The target is a MATH domain-containing protein from Lotus japonicus.

Target sequence: MSFQMEDNSIHGWSVSQCTSKDFKAGVTCSVQRPNQLWHVTVKEFQCGDNVYCGVVLDVIQPATELQSFRTMVSLINKIDVNKTIRIDQFVKYAHGSVRFSVPRLLLLKDLLDPSSGFLMDDTIYFEASVPFVASPYHF

Starting binder sequence: ELYNVLELNIELEDEEDYDKLVLESEATFYFGGNKIVIYIEIILEYDGDDWDIDVDARDKDGEELEVEVEKDGNEFEIEVNLDDVYKKQ

Folding the sequences together gives this model.
């Protein structure tokens, strides 16, 4: 027997009147799933003389059995969809809490540049998709 | 350092029921009109005294990526260097 489960819970959030200060502590979206708690944080990362915008994904999971999931985090470009920055991950693991980071997606100054397409009306937009993914054989 | 990395932090529980753990990840990054696909396999094995880790990271062509691993007790921090993948774009 095979079956397909799909949960297209898409969580958008934004930062209005956005400045570099909003990225110091970061902006976090939390998503609760039956067996997992997700935190998606967009924040600054310092590397030498440069300040980057990066993403931290925390997956808090009490189960010890192998679970698979697919997640997507997007930093939306409002004027050119091809410039939207997206991280799409398919992960299998058998153990508790895991953190994924991409600390240097783009320079923070480029994110905050009005001509970049990420900042529109002083607002930056993010999305996270946290679907429940069944085995590919069951699709 | 001025290169993109994928960082992964894994904390192991003090459970004795599991001597081997495998994490597999396929990560796809889209930015600047570029598409980057990375395949990661992490194998953790307990030998009775300590956990050992083996990490294999590859691009879409099967070429190995540079990996740095730091261990602190039951915690592992893995960094996968993406610079060579960017250069192939």
């Amino acid at each position: 027997m095979s079956f397909q489960m799909e949960d297209n819970s898409i969580h958008g959030w934004s930062v209005s009147q956005c400045t570099s200060k909003d990225f110091k502590a970061g902006v976090t979206c939390s998503v609760q799933r039956p067996n997992q708690l997700w935190h998606v944080t967009v924040k600054e990362f310092q590397c030498g003389d440069n300040v980057y915008c990066g993403v931290v994904l925390d997956v808090i999971q009490p189960a010890t059995e192998l679970q698979s999931f697919r997640t997507m985090v997007s930093l939306i470009n409002k004027i050119d969809v091809n410039k939207t920055i997206r991280i799409d991950q398919f992960v299998k693991y058998a153990h508790g809490s895991v953190r994924f980071s991409v600390p240097r997606l783009l320079l923070l100054k480029d994110l905050l540049d009005p001509s970049s397409g990420f900042l529109m009306d002083d607002t930056i937009y993010f999305e996270a998709s946290v679907p429940f993914v069944a085995s590919p054989y069951h699709f | 350092e001025l290169y993109n990395v994928l960082e992964l932090n894994i904390e192991l529980e003090d459970e004795e029921d599991y001597d081997k753990l495998v994490l597999e990840s396929e990560a796809t990054f889209y930015f600047g009109g570029n598409k980057i696909v990375i395949y990661i396999e992490i194998i953790l094995e307990y030998d009775g005294d300590d956990w050992d880790i083996d990490v294999d990271a590859r691009d879409k062509d099967g070429e190995e990526l540079e990996v740095e691993v730091e261990k602190d007790g039951n915690e592992f921090e893995i960094e996968v260097n993406l610079d060579d993948v960017y250069k192939k774009q």

All structures and binding effects here are model predictions, and experiments might show otherwise.

## Design 1: positions 6, 22 and 30

The template, meaning the best design so far, begins as the starting binder. The edits are L to A at position 6, V to A at 22 and Y to F at 30. L6 grazes target Q89, S101 and V102, V22 grazes target K92 to A94, and Y30 lies against target R86, sharing a backbone hydrogen bond.

Taken together, the edits appear to disfavor binding strongly. No reliable pose emerges, so the cause is unclear, and the template stays.

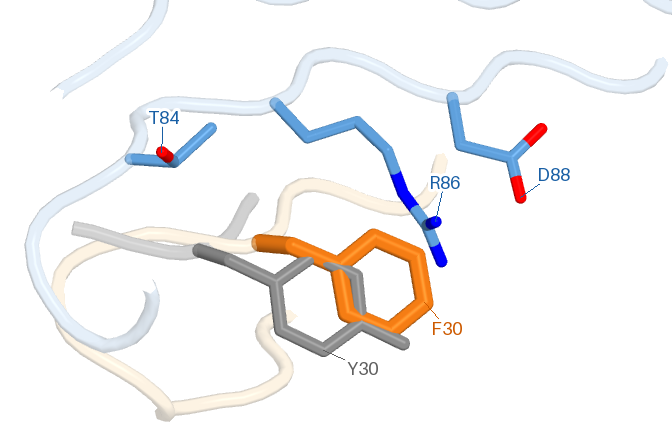
Y to F at position 30 near target T84, R86 and D88, with the old side chain gray, the new one orange and target residues blue. The close-ups each come from a single predicted structure, whose polar contacts are dashed; the text counts only contacts that most of the models share.

## Design 2: positions 6 and 31

The edits are L to F at position 6 and F to L at 31. L6 only skims the target, while F31 rests on target I85.

What this variant is predicted to do to binding is improve it, and it becomes the template. F6 packs against target F100 and V102, and L31 still meets I85. The larger ring probably fills hydrophobic space that leucine leaves open, though this design cannot separate the edits.

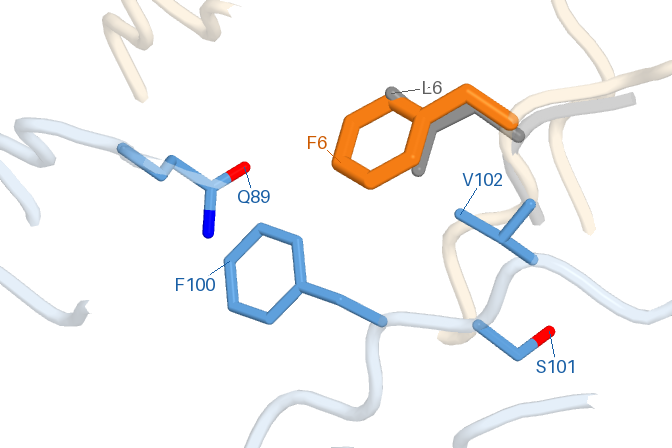
L to F at position 6, with target Q89, F100, S101 and V102.

## Design 3: positions 6, 12 and 26

The edits are F to H at position 6, L to Y at 12 and E to M at 26. F6 contacts target F100 and V102, L12 has no stable partner, and E26 pairs its backbone with target F90.

These changes leave predicted affinity about level, and the template stays. In a shifted pose, H6 keeps only F100, Y12 finds no partner, and M26 adds packing on F90. Losses and gains may cancel.

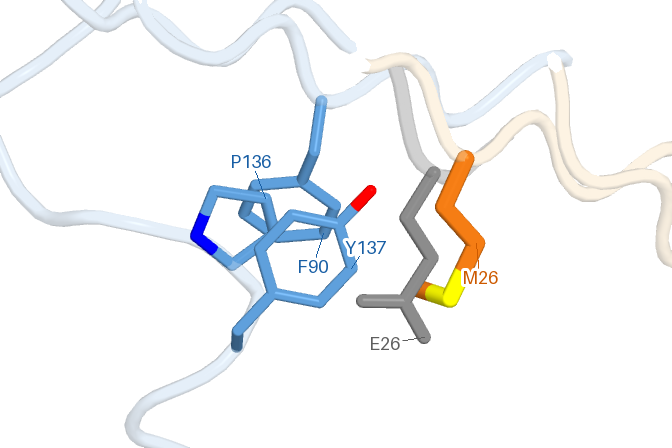
E to M at position 26, with target F90, P136 and Y137.

## Design 4: positions 5, 6 and 11

The edits are V to K at position 5, F to M at 6 and E to T at 11. V5 sits on target P103, F6 on target F100 and V102, and E11 brushes target S97.

As a set, they appear to disfavor binding strongly and are dropped. K5 brings a positive charge close to target R104, M6 makes no lasting contact, and T11 still brushes S97. Repulsion and lost packing are both plausible causes.

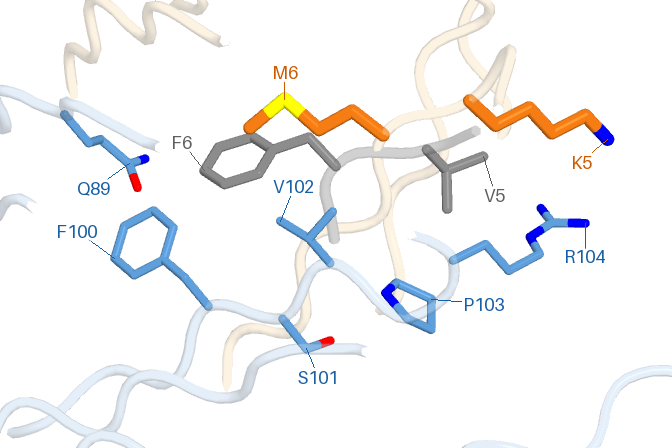
V to K at position 5 and F to M at 6, with target Q89 and F100 to R104.

## Design 5: positions 7, 11 and 25

The edits are E to S at position 7, E to R at 11 and S to A at 25. E7 hydrogen-bonds to target S101 and leans on P103, E11 skims target S97, and S25 hydrogen-bonds to target Q89.

The predicted effect is a large reduction in binding, so the template stays. No trustworthy pose is found. Alanine cannot make serine's side-chain hydrogen bond, but any of the edits could be responsible.

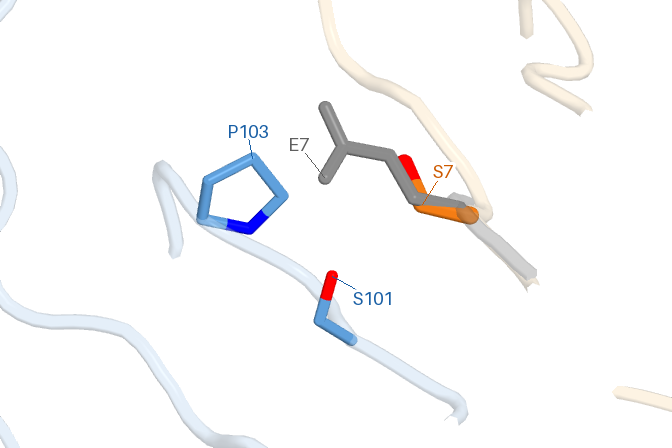
E to S at position 7, overlaid on the template's pose, with target S101 and P103.

## Design 6: positions 8, 18 and 29

The edits are L to M at position 8, Y to F at 18 and F to Y at 29. L8 contacts target F100, Y18 target A63, and F29 target I87 and V102.

These changes decrease the binder's predicted affinity and are not kept. The pose moves: M8 only grazes F100, F18 meets target H95, and Y29 lies on target I85. The added hydroxyl may suit the greasy I87 and V102 patch poorly, although looser packing at position 8 could matter too.

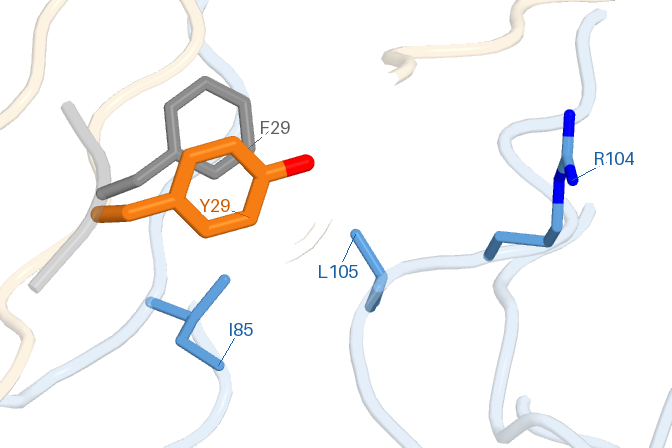
F to Y at position 29, with the old binder overlaid on the new pose, beside target I85, R104 and L105.

## Design 7: position 23

The edit is L to Q at position 23, where leucine packs against target Y93.

Taken on its own, it appears to disfavor binding, and L23 stays. Q23 contacts target V91 and A94 instead, the pose shifts, and binder residues 2, 3 and 5 lose contacts. A polar amide is probably a poor substitute for leucine on this hydrophobic surface.

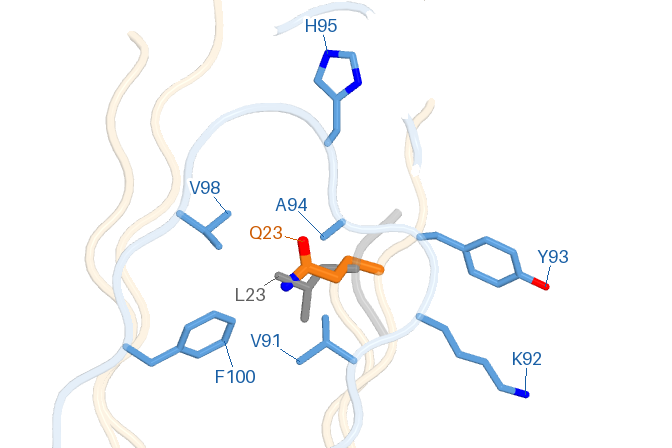
L to Q at position 23, with target V91 to H95, V98 and F100.

## Design 8: positions 6 and 8

The edits are F to N at position 6 and L to Y at 8. Both old residues pack on target F100, and F6 also reaches V102.

What this variant does to predicted binding is reduce it, so the template stands. Y8 keeps F100 and adds a hydrogen bond to target Q89, but N6 makes only glancing contact. The new bond may not repay the loss of the ring at position 6.

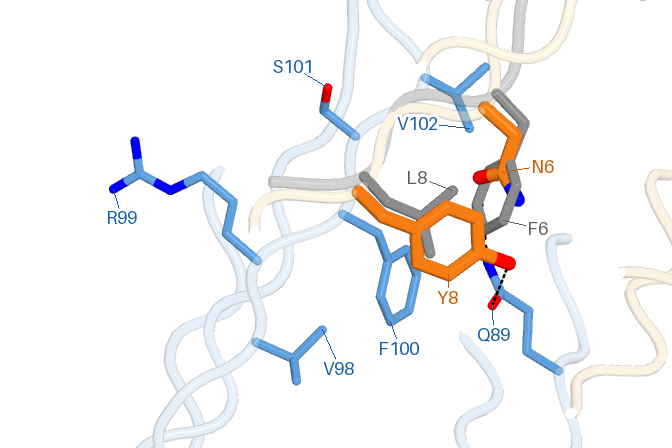
F to N at position 6 and L to Y at 8, with target Q89 and V98 to V102.

## Design 9: position 18

The edit is Y to Q at position 18, a loop residue resting on target A63.

The change does little to predicted affinity, and Y18 stays. Q18 merely brushes target T64, which suggests that the ring's contact with A63 contributes little.

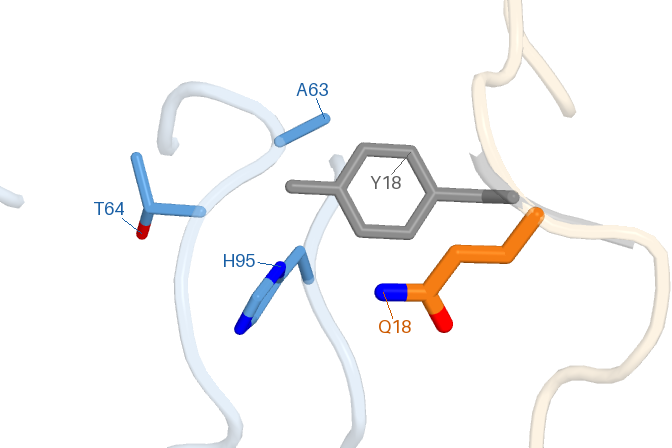
Y to Q at position 18, with target A63, T64 and H95.

## Design 10: position 21

The edit is L to N at position 21, where leucine lies against target H95.

By itself, it appears to favor binding, and it enters the template. N21 keeps that packing and adds hydrogen bonds to target Y93 and the H95 backbone. An amide probably helps here, unlike at position 23, because polar partners are within reach.

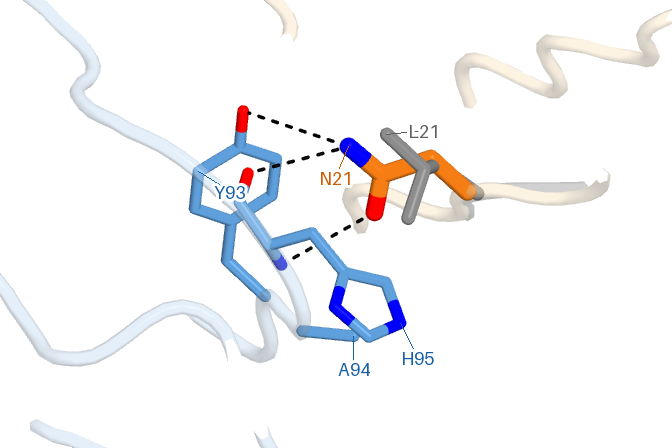
L to N at position 21, with target Y93, A94 and H95.

## Design 11: position 31

The edit is L to F at position 31, restoring the starting residue. In this template, L31 lightly touches target I85 and L105.

The predicted effect on binding is essentially nothing, and L31 stays. F31 packs on I85, yet either hydrophobic residue seems to serve. This points to F6 as the likelier source of the gain in design 2.

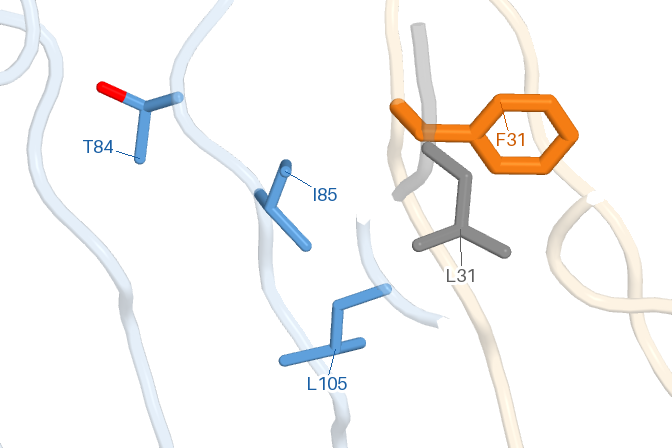
L to F at position 31, with target T84, I85 and L105.

## Design 12: positions 3 and 31

The edits are Y to R at position 3 and L to A at 31. Y3 packs on target Y52 and hydrogen-bonds to the target L105 backbone, while L31 skims target I85 and L105.

These changes lower predicted affinity and are dropped. R3 trades the tyrosine's contacts for a backbone hydrogen bond to target R104, and A31 hardly reaches I85. Both edits give up nonpolar surface, which may explain the loss.

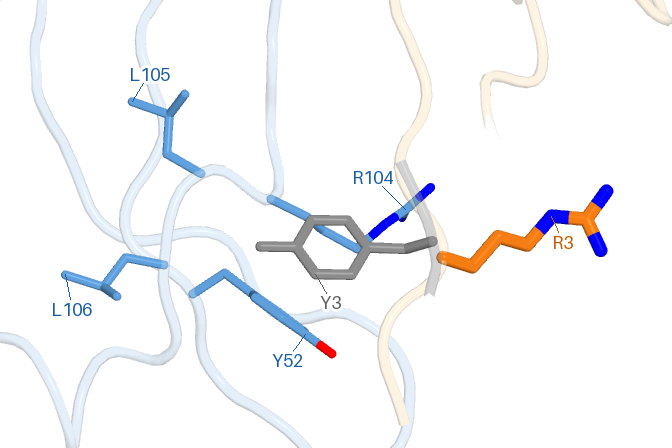
Y to R at position 3, with target Y52 and R104 to L106.

## Design 13: positions 2, 5 and 9

The edits are L to P at position 2, V to P at 5 and N to T at 9. L2 has no consistent partner, V5 sits on target P103, and N9 pairs its backbone with target R99.

Together they appear to favor binding, giving a new template. P2 makes a backbone hydrogen bond to target R104, P5 packs on both P103 and R104, and T9 keeps its pairing. The backbone of binder V22 also bonds to target A94. Prolines may stiffen the N-terminus in a useful shape, and threonine suits strands, but no edit is isolated.

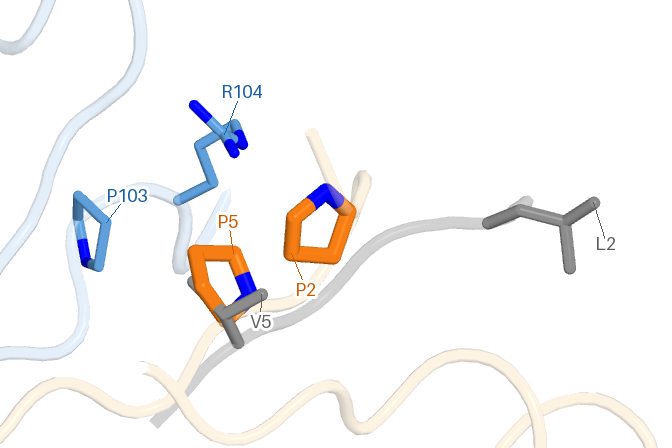
V to P at position 5 and L to P at 2, with target P103 and R104.

## Design 14: positions 11, 26 and 31

The edits are E to K at position 11, E to K at 26 and L to Y at 31. E11 grazes target S97, E26 pairs with target F90, and L31 rests on target I85.

The variant is predicted to reduce binding sharply, and the template stays. K11 gains a backbone bond to S97 and K26 reaches target F139, but Y31 leaves I85, and the binder's N-terminus loses its hold on target P103 and R104. Those losses may dominate, though the charge reversals could also contribute.

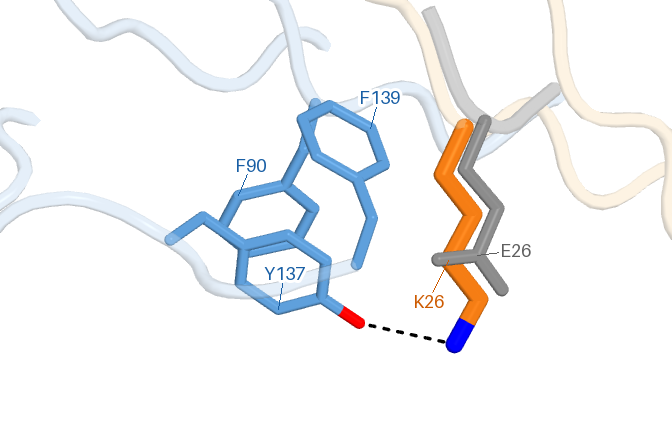
E to K at position 26, with target F90, Y137 and F139.

## Design 15: position 7

The edit is E to G at position 7. E7 pairs its backbone with target S101 and packs on P103.

This change decreases predicted affinity, so E7 stays. G7 keeps the pairing but loses the packing, and the bonds from binder P2 to target R104 and binder V22 to target A94 disappear. Glycine's flexibility probably loosens the strand.

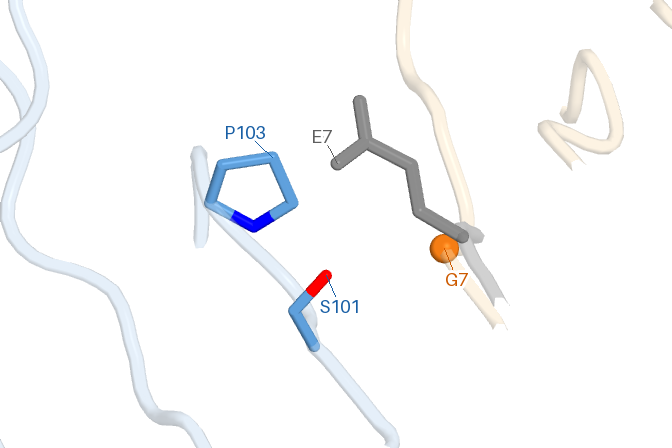
E to G at position 7, with target S101 and P103.

## Design 16: positions 18 and 87

The edits are Y to I at position 18 and K to A at 87. Y18 now lies on target H95, while the binder's helical K87 has no steady target partner.

The pair appears to be binding-neutral and is not kept. I18 also packs on H95, and A87 remains uninvolved. Position 18 again seems tolerant.

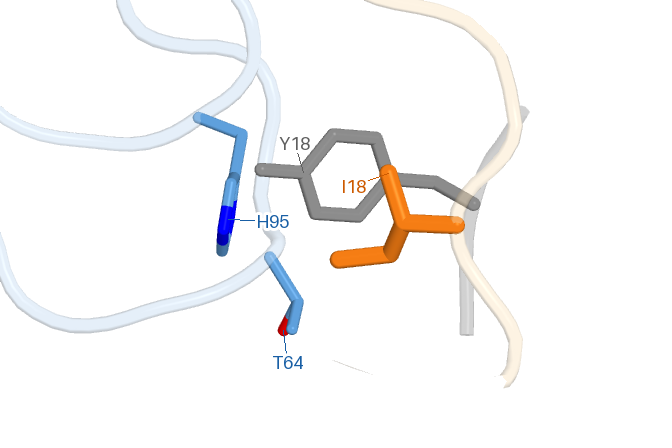
Y to I at position 18, with target T64 and H95.

## Design 17: positions 7, 9 and 18

The edits are E to G at position 7, T to V at 9 and Y to I at 18. E7 pairs with target S101 and contacts P103, T9 pairs with target R99, and Y18 touches target H95.

What this variant does to modelled binding is reduce it greatly, so the template holds. The pairings and H95 contact survive, but G7 loses P103 and binder P2 loses target R104. Glycine, unfavorable alone, probably contributes, but the contacts do not explain the larger drop.

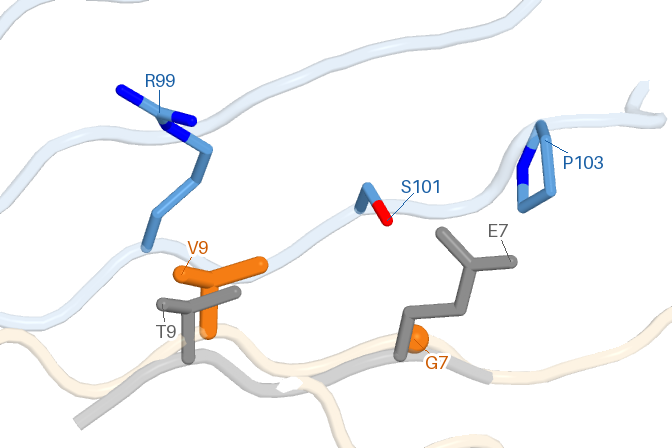
E to G at position 7 and T to V at 9, with target R99, S101 and P103.

## Design 18: positions 5, 9 and 20

The edits are P to Y at position 5, T to Q at 9 and K to H at 20. P5 packs on target P103 and R104, T9 pairs with target R99, and K20 skims target H95.

These changes weaken predicted affinity and are dropped. Each new residue keeps its predecessor's partners, so contacts offer no explanation. Losing proline's rigidity or threonine's strand preference might matter.

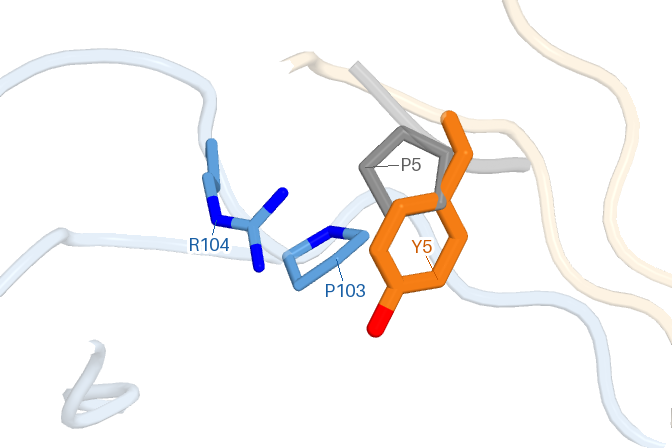
P to Y at position 5, with target P103 and R104.

## Design 19: positions 9, 11 and 20

The edits are T to V at position 9, E to P at 11 and K to T at 20. T9 pairs with target R99, while E11 and K20 graze target S97 and H95, respectively.

Taken together, they appear to be binding-neutral, and the template stays. V9 adds packing on R99, P11 packs on S97 and bonds through its backbone to H95, and T20 loses contact. Meanwhile, binder P2 loses target R104 and binder N21 loses the H95 backbone, perhaps offsetting the gains.

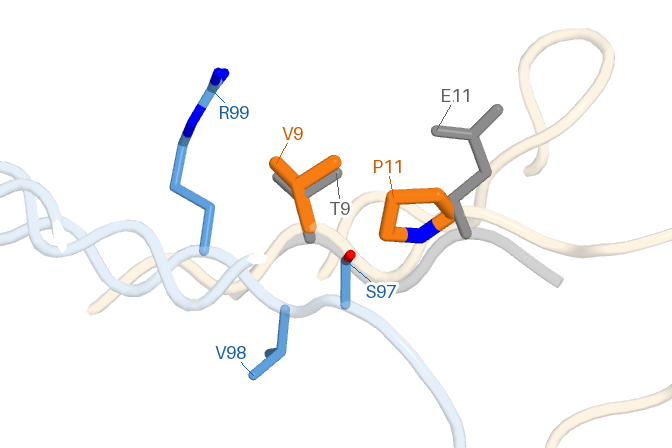
T to V at position 9 and E to P at 11, with target S97, V98 and R99.

## What the target favors

The best binder is design 13, which is predicted to bind far better than the start. It carries P2, P5, F6, T9, N21 and L31.

Final sequence: EPYNPFELTIELEDEEDYDKNVLESEATFYLGGNKIVIYIEIILEYDGDDWDIDVDARDKDGEELEVEVEKDGNEFEIEVNLDDVYKKQ

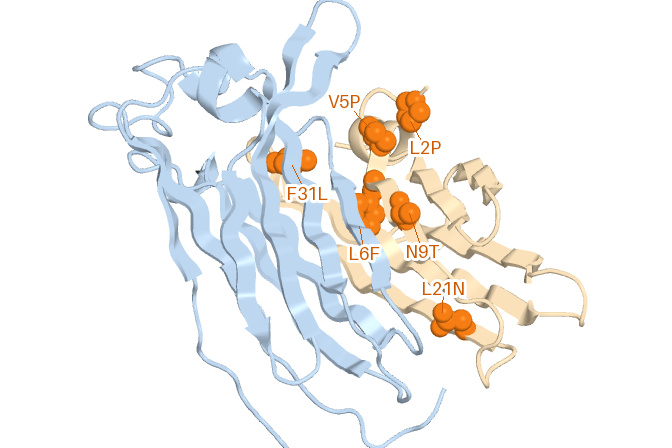
The final complex, with the target pale blue, the binder pale orange and side chains that differ from the start as orange spheres.

The predictions favor two binder strands paired with the target's backbone. Positions 7 and 9 bond to target S101 and R99, while the even positions from 22 to 30 follow target A94 back to R86.

Hydrophobic side chains fill out this frame. The models favor a ring, preferably phenylalanine, at position 6 against target F100 and V102, and leucine at 23 against target V91, Y93 and V98. Binder L8 on target F100 and binder F29 on target I87 are worth keeping, though neither is tested alone. Position 31 accepts leucine or phenylalanine beside target I85, and position 18 is permissive.

Polar groups are favored where they have partners: binder N21 with target Y93 and H95, and, less certainly, binder S25 with target Q89. The proline-containing N-terminus lies along target P103 and R104, with binder E1 forming a salt bridge to that arginine.

The clearest things to avoid are glycine at position 7 and glutamine at 23. Combined edits also caution against small or flexible residues at position 6 and positive charge near target R104.